Target, PilT protein domain protein from Bacteria: MSVEAFFDTNVLVYCFEPREPAKQKRALEMIDRALREGTGIVSTQVVQEFLNLATRKFAHAFTGNDLRAFLDSVLAPLCQVFPDANLFRSALEVKDETGYSFYDSLIVAGALRAGCVRLYSEDLQDGRTIRGLRIENPFLV

Starting nanobody, numbered sequentially along its chain: EVQLVESGGGLVQAGESLRLSCAASGSISRILQMGWYRQPPGKQREGVAAILKYGGWLYAESVKGRFAISKANAKNTVYLQMNSLRPEDTAVYYCKVLEEDTDYWGQGTQVTVSS

This is the structural model for those sequences.
Amino acid sequence: MSVEAFFDTNVLVYCFEPREPAKQKRALEMIDRALREGTGIVSTQVVQEFLNLATRKFAHAFTGNDLRAFLDSVLAPLCQVFPDANLFRSALEVKDETGYSFYDSLIVAGALRAGCVRLYSEDLQDGRTIRGLRIENPFLV
Amino acid sequence: EVQLVESGGGLVQAGESLRLSCAASGSISRILQMGWYRQPPGKQREGVAAILKYGGWLYAESVKGRFAISKANAKNTVYLQMNSLRPEDTAVYYCKVLEEDTDYWGQGTQVTVSS
Repeated sequence: MSVEAFFDTNVLVYCFEPREPAKQKRALEMIDRALREGTGIVSTQVVQEFLNLATRKFAHAFTGNDLRAFLDSVLAPLCQVFPDANLFRSALEVKDETGYSFYDSLIVAGALRAGCVRLYSEDLQDGRTIRGLRIENPFLV
Repeated sequence: EVQLVESGGGLVQAGESLRLSCAASGSISRILQMGWYRQPPGKQREGVAAILKYGGWLYAESVKGRFAISKANAKNTVYLQMNSLRPEDTAVYYCKVLEEDTDYWGQGTQVTVSS
């Protein structure tokens, strides 16, 4: 199955950022579409990073049941890339090629393994293409 | 195509409470967010509280612990319980609904808190 897009952690974070209403709206639309159409995914790394932030910085936005519900209704259905040695080897190759940090390279490696054509991220270089994967900042015009 | 009906505003004394409500009707498919913004006199509109489709409540720092947003089991109605009101909460309060890719806004309801 070809999957159109891979989401970096900050896309999920913007769903919970009312101080950036335009980015919040965009993020909610993207996640809602991915869940409805099956066209977007994340990796276990993204799930872990999000949950770490949500349990530390977003505690006021979630009740105890809401975070578990978000895991079950959003994170788990979107999570399609799981780690193994080949993924880490691919991340090291991406790091050598791009100069990105290891964790950013692991995000890219996950998107490449899943066969995604786009990686949505605010923090990586918008417009860069790595082995057919286009990095795009969805929060630009 | 989506219409918002707001109610519950008024004049109260500091320390009192008000409850705002907003009902959405019309051609509704998917509501991603429902919430409240306010515009204080002479200032820009600012976010107050919101509830998300997939869980989570968002509050402005200035209202945490005093305001509570909730949603009726009957779909498409959101409430804002405003407790311990202060004169600085005086504003026109607007309901906002994000339906699919479109923001819909209510007409606004005045809340005035006298000292």

All structures and effects on binding are computed predictions, presumably reasonable estimates but not measurements.

## Design 1

Together, L32A, L52D and D103N are predicted to reduce target engagement relative to the starting nanobody, the current lead. In the lead, CDR1 Leu32 rests against target Leu28, Glu29 and Asp32, CDR2 Leu52 meets target Phe16, and CDR3 Asp103 grazes target Lys25. The variant has no reliable pose. Shortening one leucine and charging the other may cost hydrophobic contact.

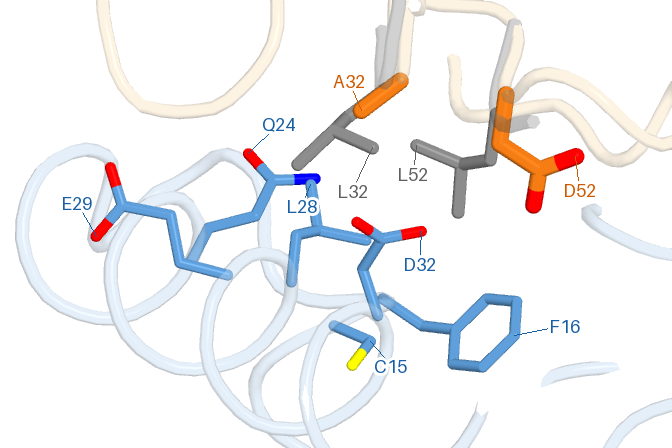
L32A and L52D, overlaid on the lead's pose near target Phe16 and Leu28, with old side chains gray, new ones orange and target residues blue. Dashes in these pictures mark polar contacts in a single prediction; the text follows the consensus of the predictions, so the two can differ.

## Design 2

Under Y54L and W57Q, predicted affinity falls. In the lead's CDR2, Tyr54 hydrogen-bonds to target Asp32 and contacts Leu35 and Val74, while Trp57 forms a backbone hydrogen bond with target Ala61 and lies against Thr63 and Asp66. Both aromatic side chains are lost, but the variant's placement is too uncertain to show which matters.

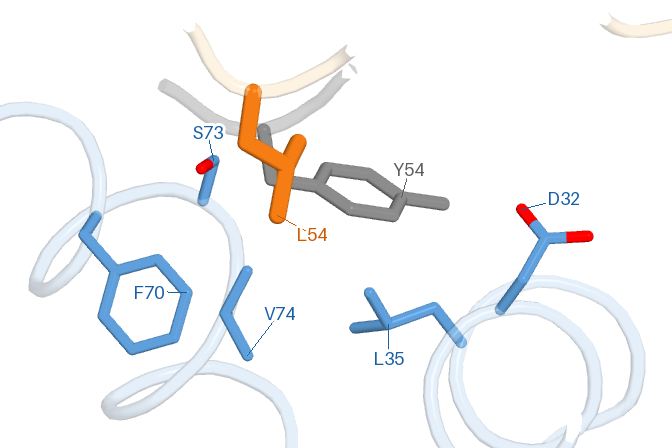
Y54L, overlaid on the lead's pose near target Asp32, Leu35 and Val74.

## Design 3

Y54N, L58F and L98I are expected to make the binder stick less tightly. In the lead, CDR2 Leu58 touches target Phe16 and Pro18, and CDR3 Leu98 touches target Lys25. No dependable pose emerges. Both leucine positions stay hydrophobic, whereas the small, polar Asn54 may poorly cover the nonpolar patch that Tyr54 occupies.

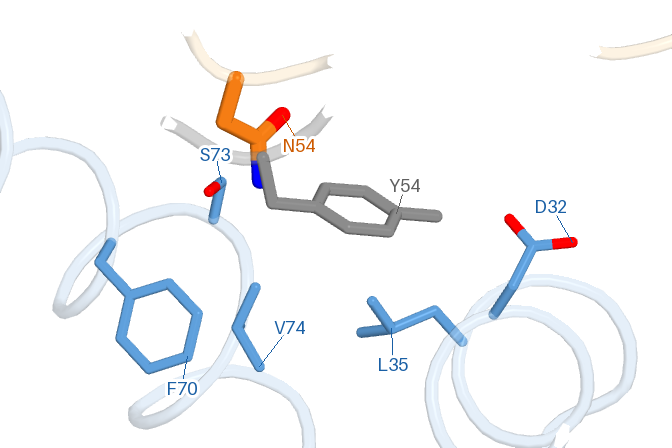
Y54N, overlaid on the lead's pose near target Asp32, Leu35 and Val74.

## Design 4

With Q33P, L58V and L98F, the binder is predicted to bind more loosely. The lead's CDR1 Gln33 contacts target Leu28. Proline could distort that loop, and the other replacements change the shapes offered to target Phe16, Pro18 and Lys25. Without a trustworthy pose, the cause remains open.

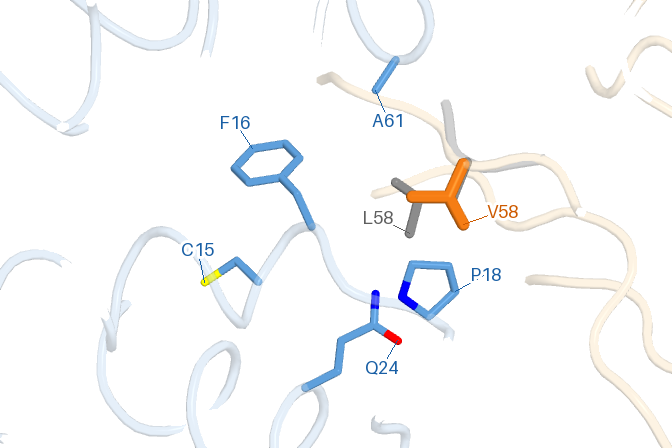
L58V, overlaid on the lead's pose near target Phe16 and Pro18.

## Design 5

The Y54R replacement hurts predicted binding. Arginine could in principle pair with target Asp32, tyrosine's hydrogen-bond partner, yet the variant finds no convincing pose. This isolated replacement suggests that the patch around target Leu35 and Val74 prefers an aromatic ring to a flexible, charged chain.

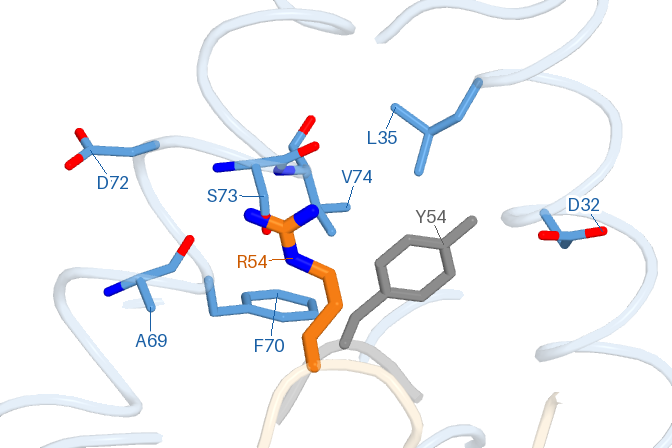
Y54R, overlaid on the lead's pose near target Asp32, Leu35 and Val74.

## Design 6

Should L58M, L98E and D103F be adopted, the target is expected to be held more weakly. The new contacts cannot be reliably assigned. Phe103 removes a negative charge near target Lys25, while Glu98 trades a nonpolar contact with that lysine for a charge. Met58 offers target Phe16 and Pro18 a more flexible partner. Their effects are inseparable.

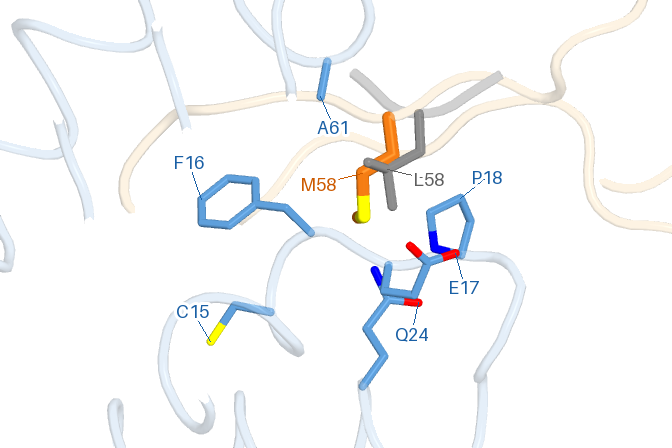
L58M near target Phe16 and Pro18.

## Design 7

Y54W is predicted to improve target engagement over the current lead. Trp54 gives up tyrosine's hydrogen bond to target Asp32, but still contacts Asp32, Leu35 and Val74 and now reaches Leu28, Ile31 and Phe70. The larger ring apparently fills this mostly hydrophobic site between helices well enough to outweigh the lost bond. This design becomes the current lead.

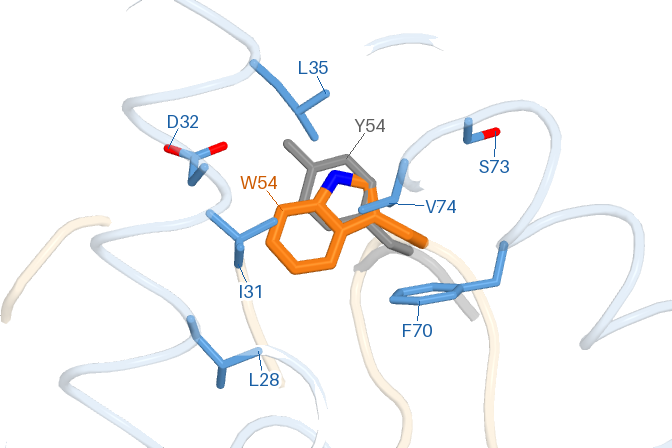
Y54W among target Leu28, Ile31, Asp32, Leu35, Phe70 and Val74.

## Design 8

Under Q33K and L52I, computed affinity rises. In the current lead, Gln33 hydrogen-bonds to target Gln24 and touches Leu28. Lys33 keeps the bond and lies along Gln24 instead. Ile52, like the leucine before it, contacts target Phe16 and Leu28. Elsewhere, binder Trp57 loses contact with target Thr63, and binder Leu58 with target Phe16. These shifts do not clearly explain the gain, and neither replacement can be credited alone. Both are carried forward.

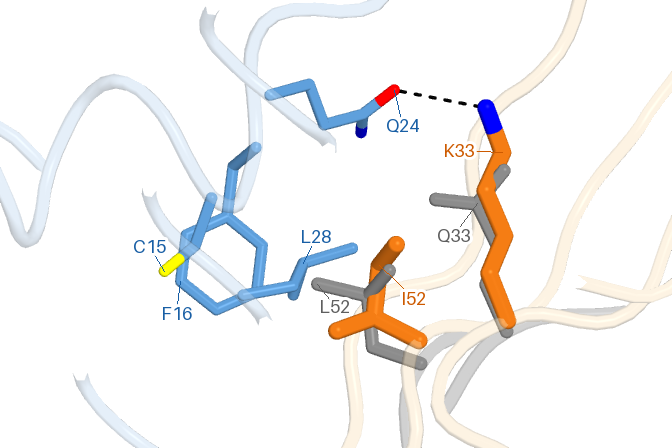
Q33K and L52I near target Phe16, Gln24 and Leu28.

## Design 9

K33R and I52N are predicted to make the binder stick far less tightly, and no reliable pose remains. Arg33 keeps the positive charge but changes the group available to target Gln24. Asn52 puts a polar amide where isoleucine meets target Phe16 and Leu28. As with L52D, lost hydrophobic contact is a plausible but unisolated cause.

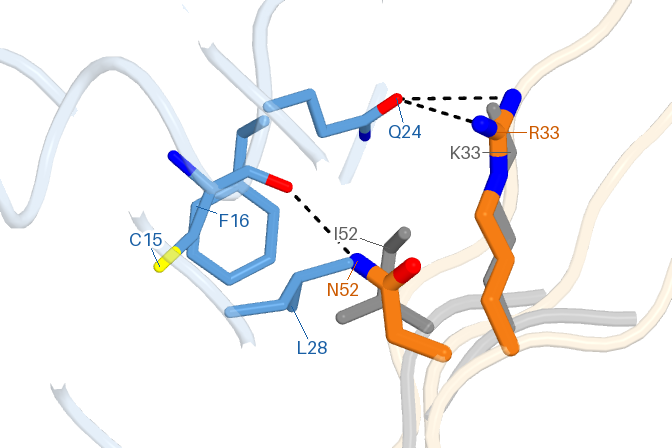
K33R and I52N near target Phe16, Gln24 and Leu28.

## Design 10

With L32Y, K33L and T102G, modelled binding is much looser, and the binder's placement is uncertain. Leu33 cannot reproduce lysine's side-chain hydrogen bond to target Gln24, and Tyr32 may crowd the helix bearing target Leu28, Glu29 and Asp32. CDR3 Thr102 only brushes target Lys25, though glycine could loosen that loop.

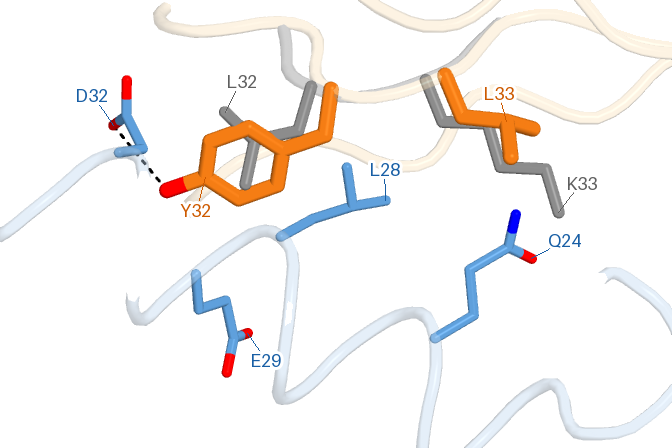
L32Y and K33L near target Gln24, Leu28, Glu29 and Asp32.

## Design 11

The D101S replacement is roughly neutral for predicted binding. CDR3 Ser101 loses aspartate's contact with target Glu29 but keeps the backbone hydrogen bond to target Lys25, which presumably depends little on the side chain. The current lead retains Asp101.

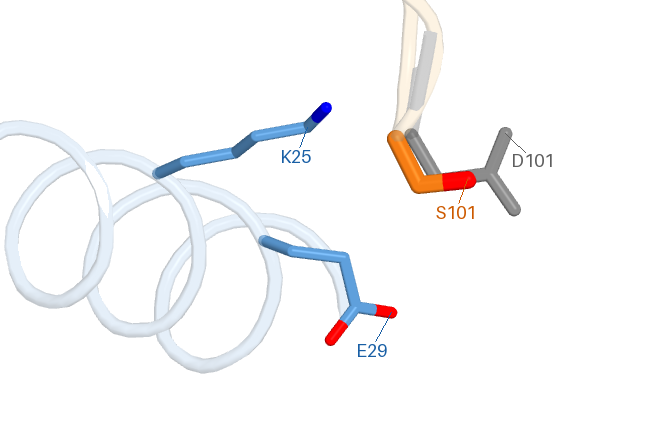
D101S near target Lys25 and Glu29.

## Design 12

Should W57G, L58S and E100R be adopted, the target is expected to be held about as tightly. Gly57 preserves the backbone bond to target Ala61, suggesting that tryptophan's bulk is dispensable. Ser58 retains only faint contact with target Pro18, and CDR3 Arg100 loses glutamate's marginal contact with target Glu29. Binder Ile52 gains contact with target Cys15, possibly compensating. The current lead stands.

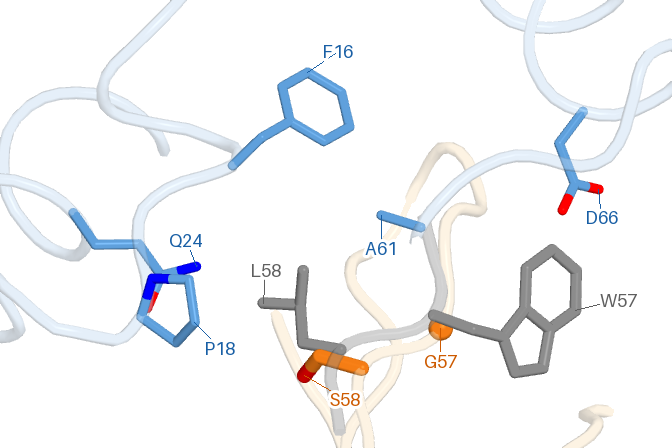
W57G and L58S near target Phe16, Pro18 and Ala61.

## Design 13

W57T, L98H and E100G are predicted to improve target engagement. Thr57 keeps the backbone bond to target Ala61. Where Leu98 contacts only target Lys25, His98 also reaches Leu28 and Glu29 and hydrogen-bonds to the latter. Gly100 still skims target Glu29, without a like charge. Binder Leu58 regains target Phe16, while binder Trp54 loses target Leu28. Histidine's combination of ring and polar group plausibly suits this partly charged helix, although its contribution is not isolated. All three replacements enter the current lead.

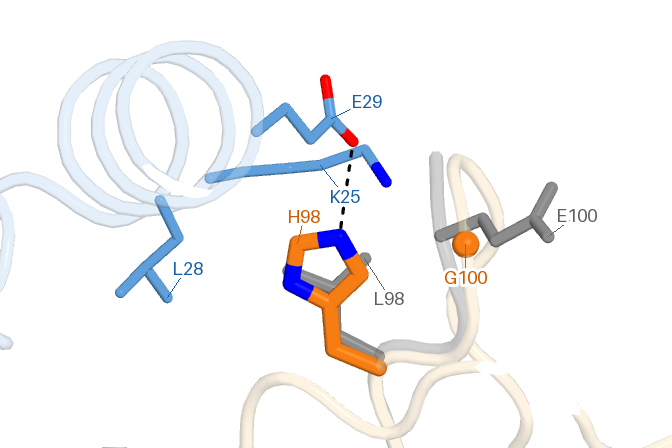
L98H and E100G near target Lys25, Leu28 and Glu29.

## Design 14

Under R30K, G56P and T57A, predicted affinity drops sharply. CDR1 Lys30 loses arginine's salt bridge to target Asp32 yet stays beside the like-charged target Arg36. In CDR2, Pro56 presses against target Phe16, Ala61 and Phe62, which glycine only grazes, and Ala57 loses the backbone bond to Ala61. Because that bond survives with tryptophan, glycine or threonine at 57, the neighboring proline may be what disrupts it. Binder Trp54 regains target Leu28, while binder Lys33 loses it.

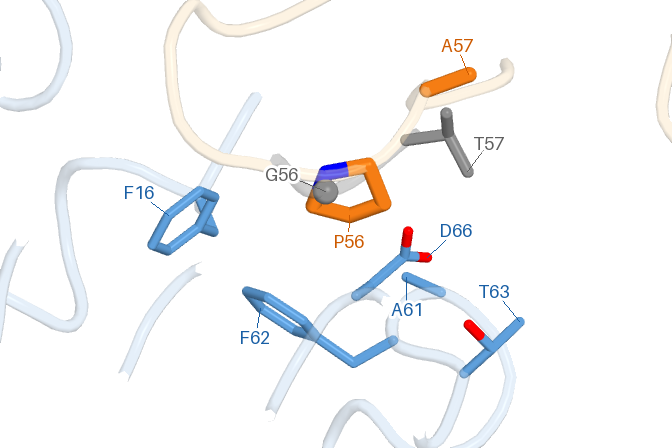
G56P and T57A near target Phe16, Ala61 and Phe62.

## Design 15

R30L, G55I and G56S are expected to make the binder stick far less tightly, and its pose is unresolved. Leu30 cannot form arginine's salt bridge to target Asp32. The replaced CDR2 glycines lightly touch target Phe16, with Gly56 also near Ala61, Phe62 and Asp66. Added side chains may crowd this surface or restrict the loop's backbone.

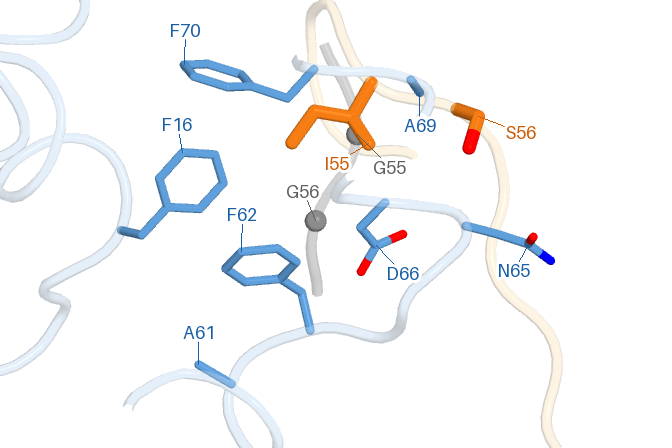
G55I and G56S near target Phe16, Ala61, Phe62 and Asp66.

## What the predictions favor

Design 13 is the best overall, carrying Q33K, L52I, Y54W, W57T, L98H and E100G. It is predicted to bind far better than the starting nanobody, with moderate confidence in its interface.

Final sequence: EVQLVESGGGLVQAGESLRLSCAASGSISRILKMGWYRQPPGKQREGVAAIIKWGGTLYAESVKGRFAISKANAKNTVYLQMNSLRPEDTAVYYCKVHEGDTDYWGQGTQVTVSS

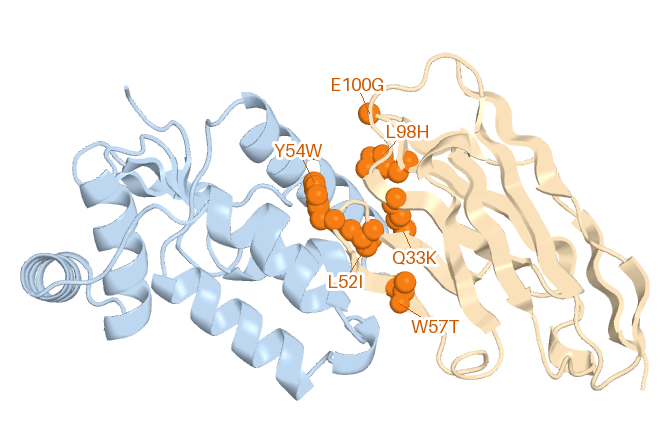
The final complex, with the target pale blue, the binder pale orange and side chains that differ from the start as orange spheres.

The predictions most clearly favor a large aromatic at binder position 54, with tryptophan covering target Ile31, Leu35, Phe70 and Val74. Other preferences rest mainly on combined replacements and retained contacts. Aliphatic side chains at binder positions 32 and 52 suit target Leu28 and, for 52, Phe16. Binder Arg30 and Lys53 pair with target Asp32, and binder Asp103 with target Lys25. Hydrogen-bonding side chains fit binder positions 33 and 98, where lysine meets target Gln24 and histidine meets target Glu29. Positions 57 and 101 contribute backbone bonds and tolerate some side-chain variation.

The predictions disfavor nonaromatic residues at binder position 54, polar ones at 52, loss of Arg30 and replacement of the glycines at 55 and 56, though only the preference at 54 is tested in isolation.